# Nanobody side chains at the surface of a Pseudomonas DUF2511 protein

The target, a DUF2511 domain-containing protein from Pseudomonas: MIQGLKFTVITVCVLAAFNCAAGTKTQTVSRVDFAEAWPFTVDSVDLTCEGPSPKALARTDDGTVYALNGSARSAAKSRGWADGRDITKPSPTMPSVKMDYSNIVQIAQELCQGS

The starting nanobody: EVQLVESGGGLVQPGGSLRLSCAASGRTSSLQLMAWFRQAPGQEREFVAGINLKSGRTLYADSVRGRFTNSRDNSKNTLYLQMNSLRAEDTAVYYCAATLIPNLLLIQRPERIHYWGQGTLVTVSS

Backbone model:
């Protein structure tokens, strides 16, 4: 029962080392989680966060890291991050703007919390 | 940050009733789903009941369907669990849970929960 679940906080620690790059929390989110509200052009992303000015980040399967919030975007040039809006779909109700992903930013920001 | 605070646990006889409350505070506007989980000694935390905060749709574990009812006070950011026809196997610590993920079918997965309460003990005993 305490199976793959443990493991929301250590998903990237698939390696059996107990030192699992400790402290780096990730959460995968995908189209299934959000259904029609899924905002990205890819099917899933791995969310991470860098604090203390929480920088919300998404990594795609090809290894590219995308900045999701203003704090992350301001550091993106020096960190080699792309802009999350580059992988965000146009809003179905207002096609001139991108879909909202504020829930996903909040999910990522929670990964910066002490637990 | 979201804080969830449960109340209403206690000792009750088999066949009795109890109502749990969960008050949510903080950055609650982005919450999509809330749920109750429970954990008996020596067991995994298990899903009890969930509700979609936008639509009001509910989902229940088979073991509680027909006996437990989720409801919500729209004016107070409070989730209730009405527990009727209580049995000894309902004895557990009950946890309020909330998630930013909108797919109700996934509420049953603890790894999709972003916020947990501290728990409130329910004891069903003669």

Numbering runs sequentially along each chain, without an antibody scheme. The site on the target comprised a strand (Gln27 to Val29), a helical turn (Val32 to Phe34), nearby Ala37, and a helix bearing Ser102, Asn103, Gln106, Ile107 and Glu110. The nanobody's CDR3 spanned this surface, while CDR1 met the helix. All structures and changes in binding described here were computed, not measured.

Each design was made from, and compared with, the best so far, called the baseline. Replacements always refer to the nanobody.

## 1. Ile101Arg

Ile101Arg gave a predicted loss. In CDR3, Ile101 had rested against the target's Asp33 and Phe34, and with arginine the complex could not be modelled reliably. A long, charged side chain probably suited this partly aromatic spot poorly, despite the neighbouring acid.

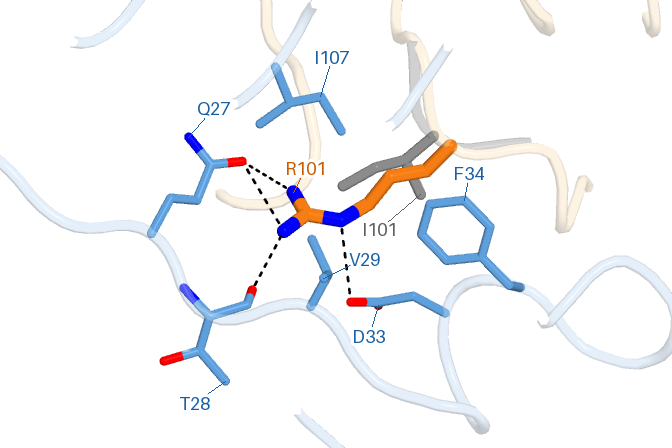
Ile101Arg near target Asp33 and Phe34, with the old side chain gray, the new one orange and target residues blue. Each close-up shows one of several predicted models, with close polar atoms joined by dashes; only those that persist from model to model count as bonds in the text.

## 2. Ile101Val

With Ile101Val, computed binding went down. Valine kept the branched, nonpolar character, yet no dependable pose emerged. Filling the space beside target Phe34 seemed to require isoleucine's extra carbon.

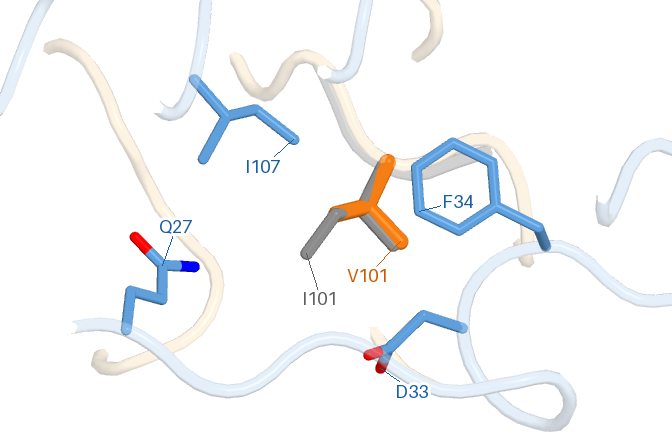
Ile101Val beside target Gln27, Asp33, Phe34 and Ile107.

## 3. Gln32Glu

Gln32Glu was predicted to improve binding and became the baseline. The CDR1 glutamine had only grazed target Asn103, whereas glutamate hydrogen-bonded to it, plausibly because a carboxylate is a strong acceptor for an amide. Hydrogen bonds also appeared from binder Arg27 to target Gln106 and from the backbone of binder Ser30 to target Asn103.

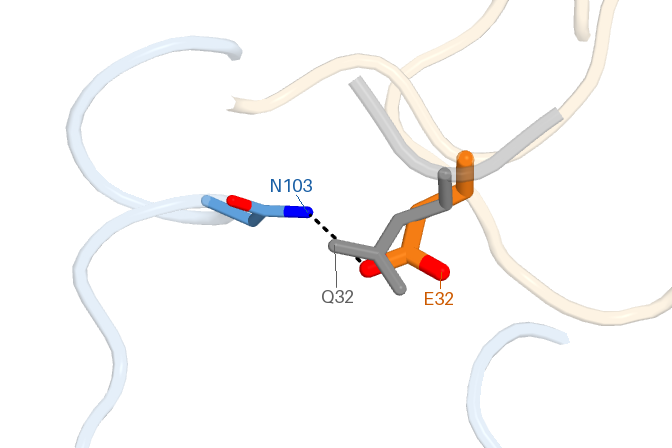
Gln32Glu next to target Asn103.

## 4. Pro102Phe

Pro102Phe was inferior by the score. Proline in CDR3 had touched target Phe34; phenylalanine also reached target Ala37 and Asn103 and made a main-chain hydrogen bond with Asp33. The added contacts did not explain the loss, though an accompanying shift in the pose may have contributed.

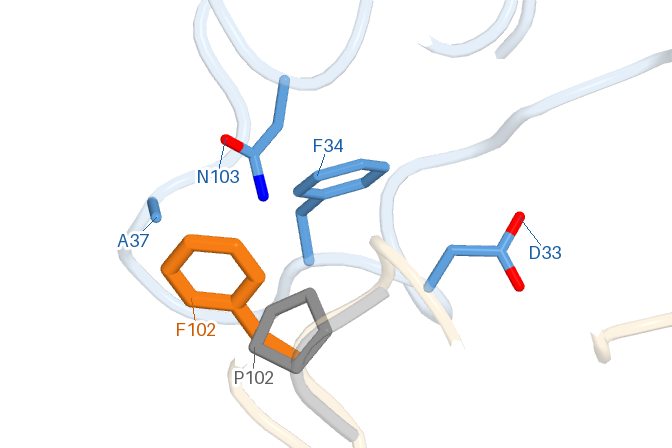
Pro102Phe among target Asp33, Phe34, Ala37 and Asn103.

## 5. Ile113Tyr

Ile113Tyr left computed binding essentially unchanged and was not kept. Neither side chain at this CDR3 position engaged the target consistently, although binder Leu106 lost its contact with target Val32.

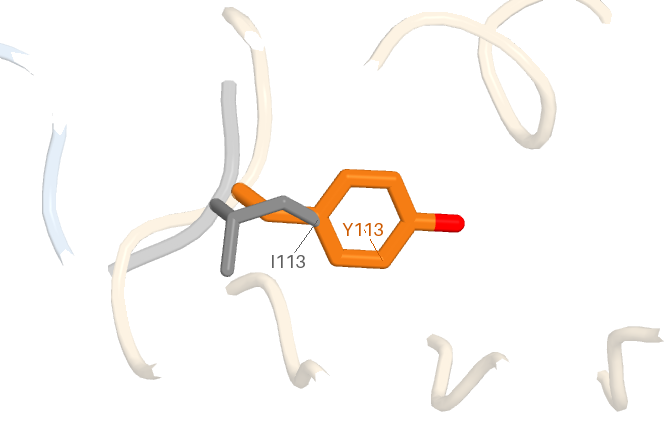
Ile113Tyr, with no target residue close enough to draw.

## 6. Ser30Leu

Ser30Leu brought a predicted gain and was carried forward. Leucine gave up serine's hydrogen bond to target Gln106, kept the backbone bond to Asn103, and lay across Ser102, Asn103 and Gln106. Binder Arg27 meanwhile lost its hold on target Gln106. Covering this stretch of helix was apparently worth more than the polar bonds surrendered.

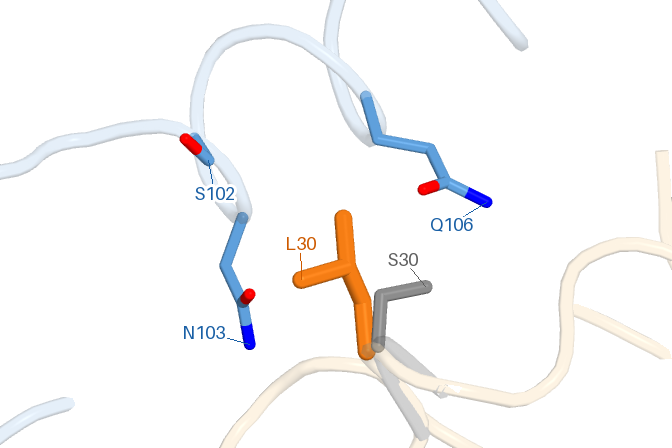
Ser30Leu against target Ser102, Asn103 and Gln106.

## 7. Thr99Ser/Pro102Phe/Leu106Arg

The modelled interface improved with Thr99Ser/Pro102Phe/Leu106Arg, which became the baseline. Position 99 made no regular contact before or after. Phe102 made the same contacts as in design 4, while Arg106 preserved leucine's contact with target Val32 and added a salt bridge to Asp33. Arginine can offer both an aliphatic stem and a charged tip, but this comparison could not apportion the credit.

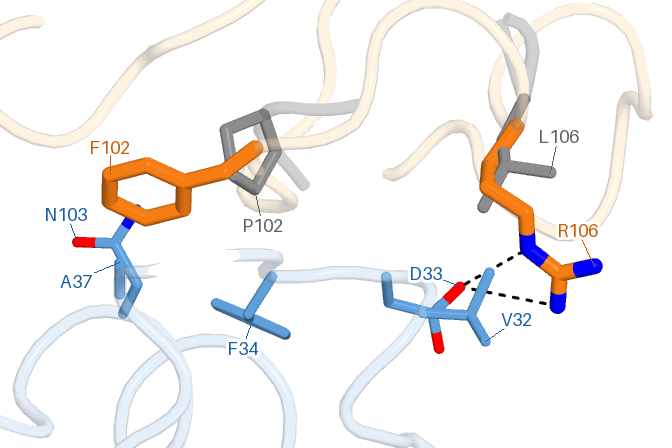
Pro102Phe and Leu106Arg with target Val32, Asp33, Phe34, Ala37 and Asn103.

## 8. Arg57Glu/Leu105Glu/Ile107Val/Tyr115His

Arg57Glu/Leu105Glu/Ile107Val/Tyr115His was superior by the score, and all four replacements were retained. Binder positions 57 (CDR2), 105 and 107 (CDR3) had no persistent target contact in either form. His115 kept tyrosine's hydrogen bond to target Glu110 but lost the ring packing there. These contacts offered no clear reason for the gain.

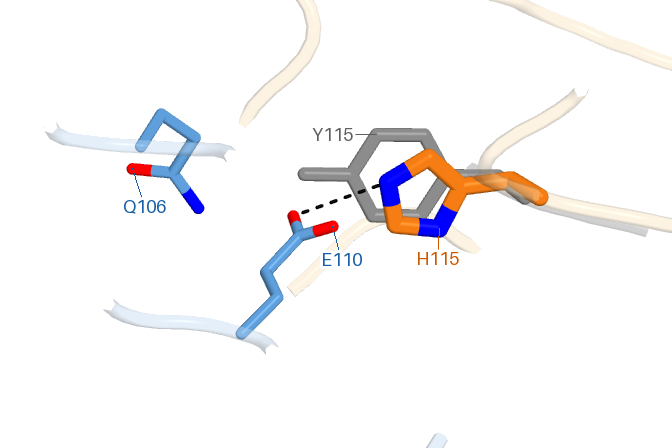
Tyr115His near target Gln106 and Glu110.

## 9. Leu30Phe/Leu100Ala/Ile101Ser

Leu30Phe/Leu100Ala/Ile101Ser produced a large predicted loss, with no trustworthy pose. Leu30 and Leu100 had covered the target helix, the latter at Gln106 and Ile107, and Ile101 had met Phe34. Shrinking two adjacent side chains probably removed central nonpolar packing, though the bulkier Phe30 may also have interfered.

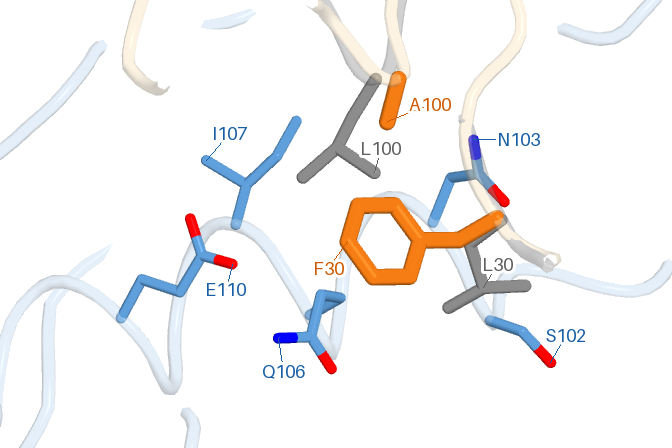
Leu100Ala and Leu30Phe laid onto the earlier design's pose, near target Ser102, Asn103, Gln106, Ile107 and Glu110.

## 10. Leu30Pro/Ile101Leu/Phe102Tyr/His114Leu

Computed binding fell sharply with Leu30Pro/Ile101Leu/Phe102Tyr/His114Leu. The nanobody's placement became uncertain, so no single cause could be identified. Proline constrained a backbone that had bonded to target Asn103, both residues beside target Phe34 changed shape, and leucine could not reproduce His114's hydrogen bond to target Gln27.

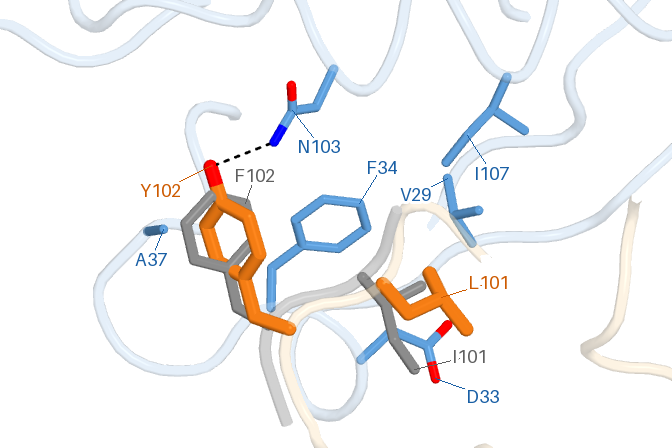
Phe102Tyr and Ile101Leu near target Asp33, Phe34, Ala37 and Asn103.

## 11. Asn103His/Arg106His/His114Tyr

Asn103His/Arg106His/His114Tyr was far inferior by the score and yielded no reliable complex. Binder Asn103 had hydrogen-bonded to the backbone of target Val32 and Asp33, Arg106 had paired with Asp33, and His114 had contacted target Gln27 and Ile107. The new rings may have lacked the geometry for these interactions, and histidine is usually uncharged.

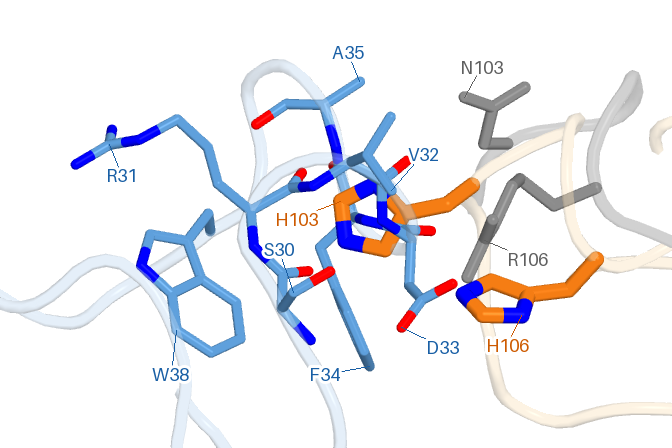
Asn103His and Arg106His laid onto the earlier design's pose, around target Val32, Asp33 and Phe34.

## 12. Leu100Phe

The modelled interface deteriorated markedly with Leu100Phe. Phenylalanine retained leucine's backbone bond to target Asn103 and its contacts with Gln106 and Ile107, and additionally pressed against Asn103 and Glu110. One possible cost was placing a nonpolar ring against the Glu110 carboxylate without offering it a hydrogen bond.

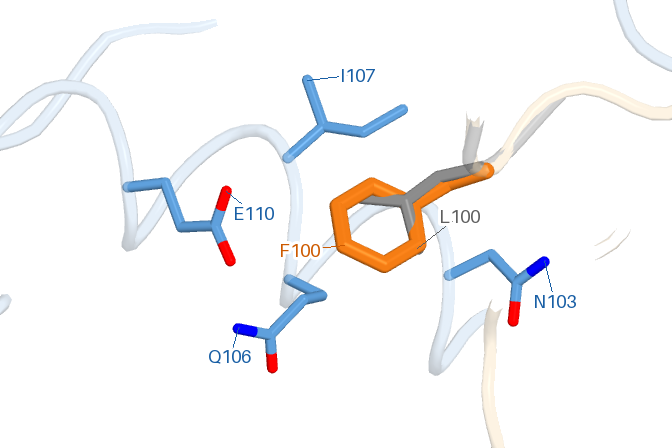
Leu100Phe against target Asn103, Gln106, Ile107 and Glu110.

## 13. Arg27Leu/Leu100Phe/Phe102Gln/His115Asn

Arg27Leu/Leu100Phe/Phe102Gln/His115Asn was predicted to impair binding severely. Leu27 sat more closely against target Gln106 than arginine had, but Phe100 again abutted Glu110. Gln102 kept its contacts with target Asp33 and Phe34 while losing Ala37 and Asn103, and Asn115 lost the hydrogen bond to Glu110. Since Leu100Phe alone had been costly, the others' effects remained unclear.

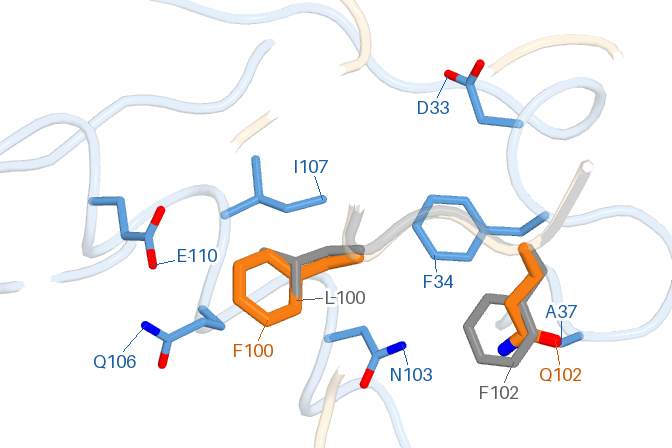
Leu100Phe and Phe102Gln with target Asp33, Phe34, Ala37, Asn103, Gln106, Ile107 and Glu110.

## 14. Leu100Ser/Phe102His/Arg112Phe

A large predicted loss followed Leu100Ser/Phe102His/Arg112Phe, and no convincing pose was found. Arg112 had formed a salt bridge with target Asp33 and a hydrogen bond to the Thr28 backbone, neither possible for a phenyl ring. Nonpolar side chains facing target Ile107 and Phe34 also became polar, so any of the replacements could have contributed.

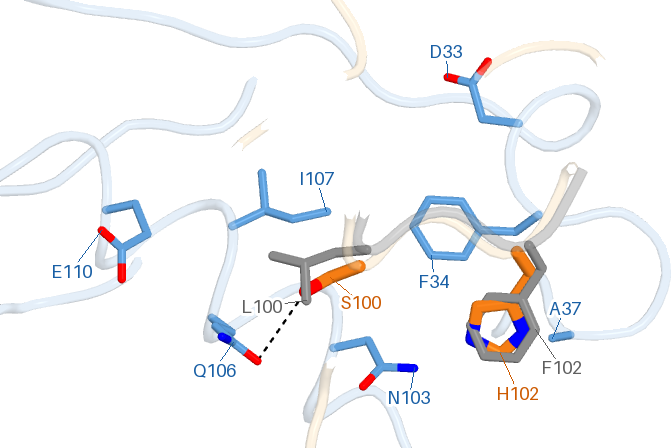
Leu100Ser and Phe102His near target Phe34, Ala37, Gln106 and Ile107.

## 15. Asn103Leu

Asn103Leu sent computed binding steeply down, leaving the pose unresolved. Leucine resembles asparagine in size but cannot make its side-chain hydrogen bond to the backbone of target Val32. That amide therefore appeared important for holding CDR3 against the helical turn.

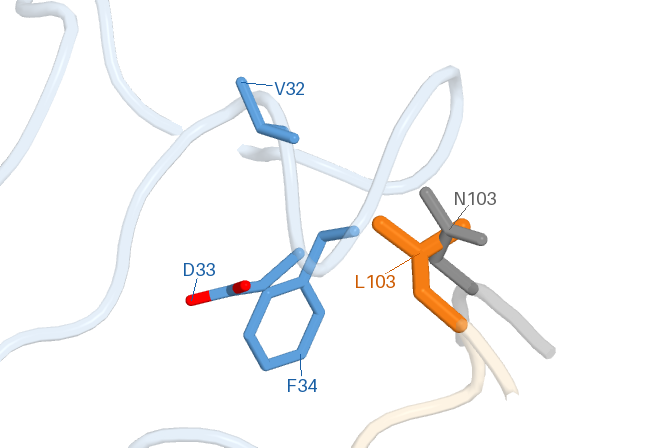
Asn103Leu beside target Val32, Asp33 and Phe34.

## 16. Leu100Tyr

Leu100Tyr was about level with the baseline by the score and was not adopted. Tyrosine preserved leucine's contacts and, like phenylalanine, reached target Glu110, but also hydrogen-bonded to it. The contrast with design 12 suggested that the hydroxyl offset the cost of the ring.

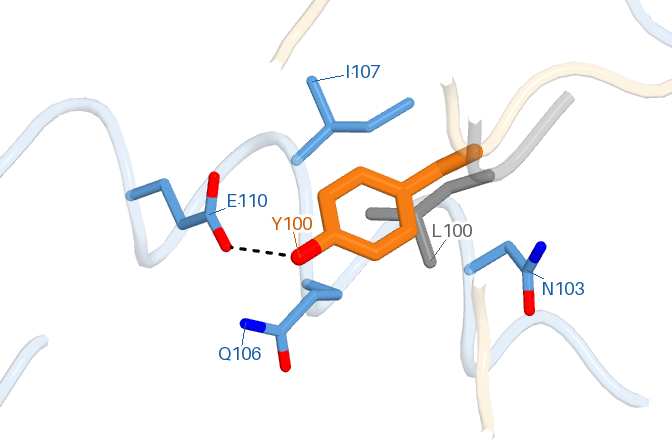
Leu100Tyr against target Asn103, Gln106, Ile107 and Glu110.

## 17. Arg27Ser/Ile101Lys/Arg106Tyr/His115Asn

With Arg27Ser/Ile101Lys/Arg106Tyr/His115Asn, the modelled interface deteriorated greatly and could not be defined with confidence. Arg27 had been marginal, but Arg106 and His115 had engaged target Asp33 and Glu110. Lysine also put a charge in place of Ile101, recalling design 1, although its effect was not isolated.

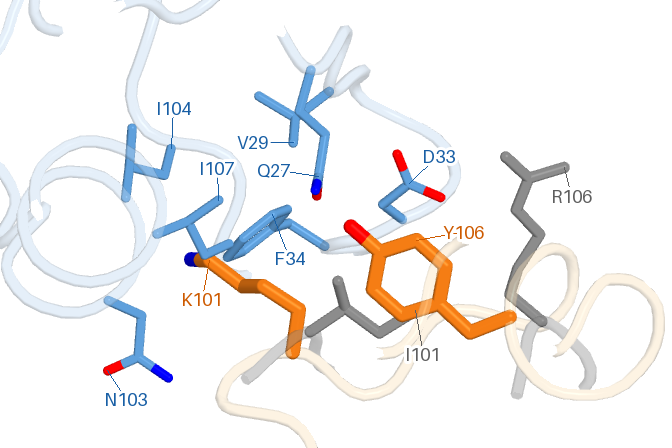
Ile101Lys and Arg106Tyr laid onto the earlier design's pose, near target Asp33, Phe34 and Ile107.

## 18. Arg106Leu

Arg106Leu was predicted to impair binding. The restored leucine still touched target Val32 and Asp33, but the salt bridge disappeared, as did binder Arg112's hydrogen bond to the backbone of target Thr28. This reversion supported a real contribution from Arg106 within the model.

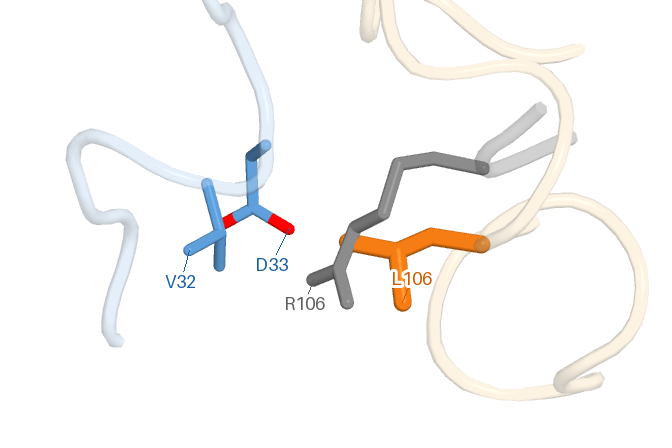
Arg106Leu beside target Val32 and Asp33.

## What the predictions favor

Design 8 was the best overall, far superior to the start in predicted binding and with a confidently modelled interface. It carried Ser30Leu/Gln32Glu/Arg57Glu/Thr99Ser/Pro102Phe/Leu105Glu/Leu106Arg/Ile107Val/Tyr115His.

Its sequence: EVQLVESGGGLVQPGGSLRLSCAASGRTSLLELMAWFRQAPGQEREFVAGINLKSGETLYADSVRGRFTNSRDNSKNTLYLQMNSLRAEDTAVYYCAASLIFNLERVQRPERIHHWGQGTLVTVSS

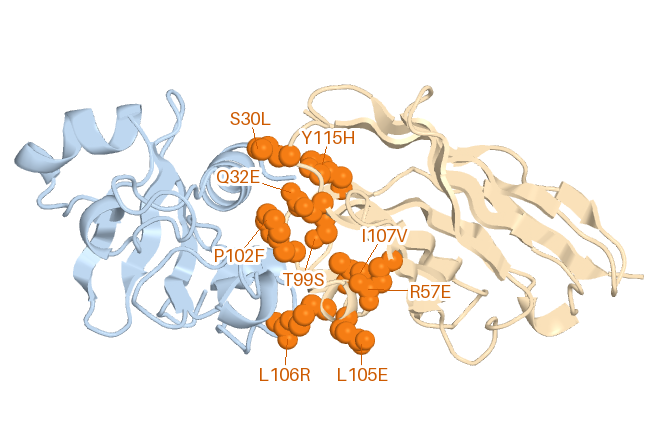
The final complex, with the target pale blue, the binder pale orange and side chains differing from the start as orange spheres.

Around target Val32 and Asp33, the predictions favored a small amide at binder position 103 for the backbone and arginine at 106 for the acid, alongside Arg112. Against target Phe34 they favored isoleucine at 101, where even valine fell short. Phenylalanine at 102 extended that packing, but was inferior when introduced alone and was retained only in combination.

Along the target helix, they favored leucine at binder position 30, glutamate over glutamine at 32, and leucine or tyrosine at 100. Histidines at 114 and 115 supplied hydrogen bonds to target Gln27 and Glu110, though neither was tested alone.

The predictions argued against charge or reduced bulk at binder position 101, a nonpolar side chain at 103, losing the charge at 106, and phenylalanine at 100, whose ring met target Glu110 without a hydrogen-bond donor.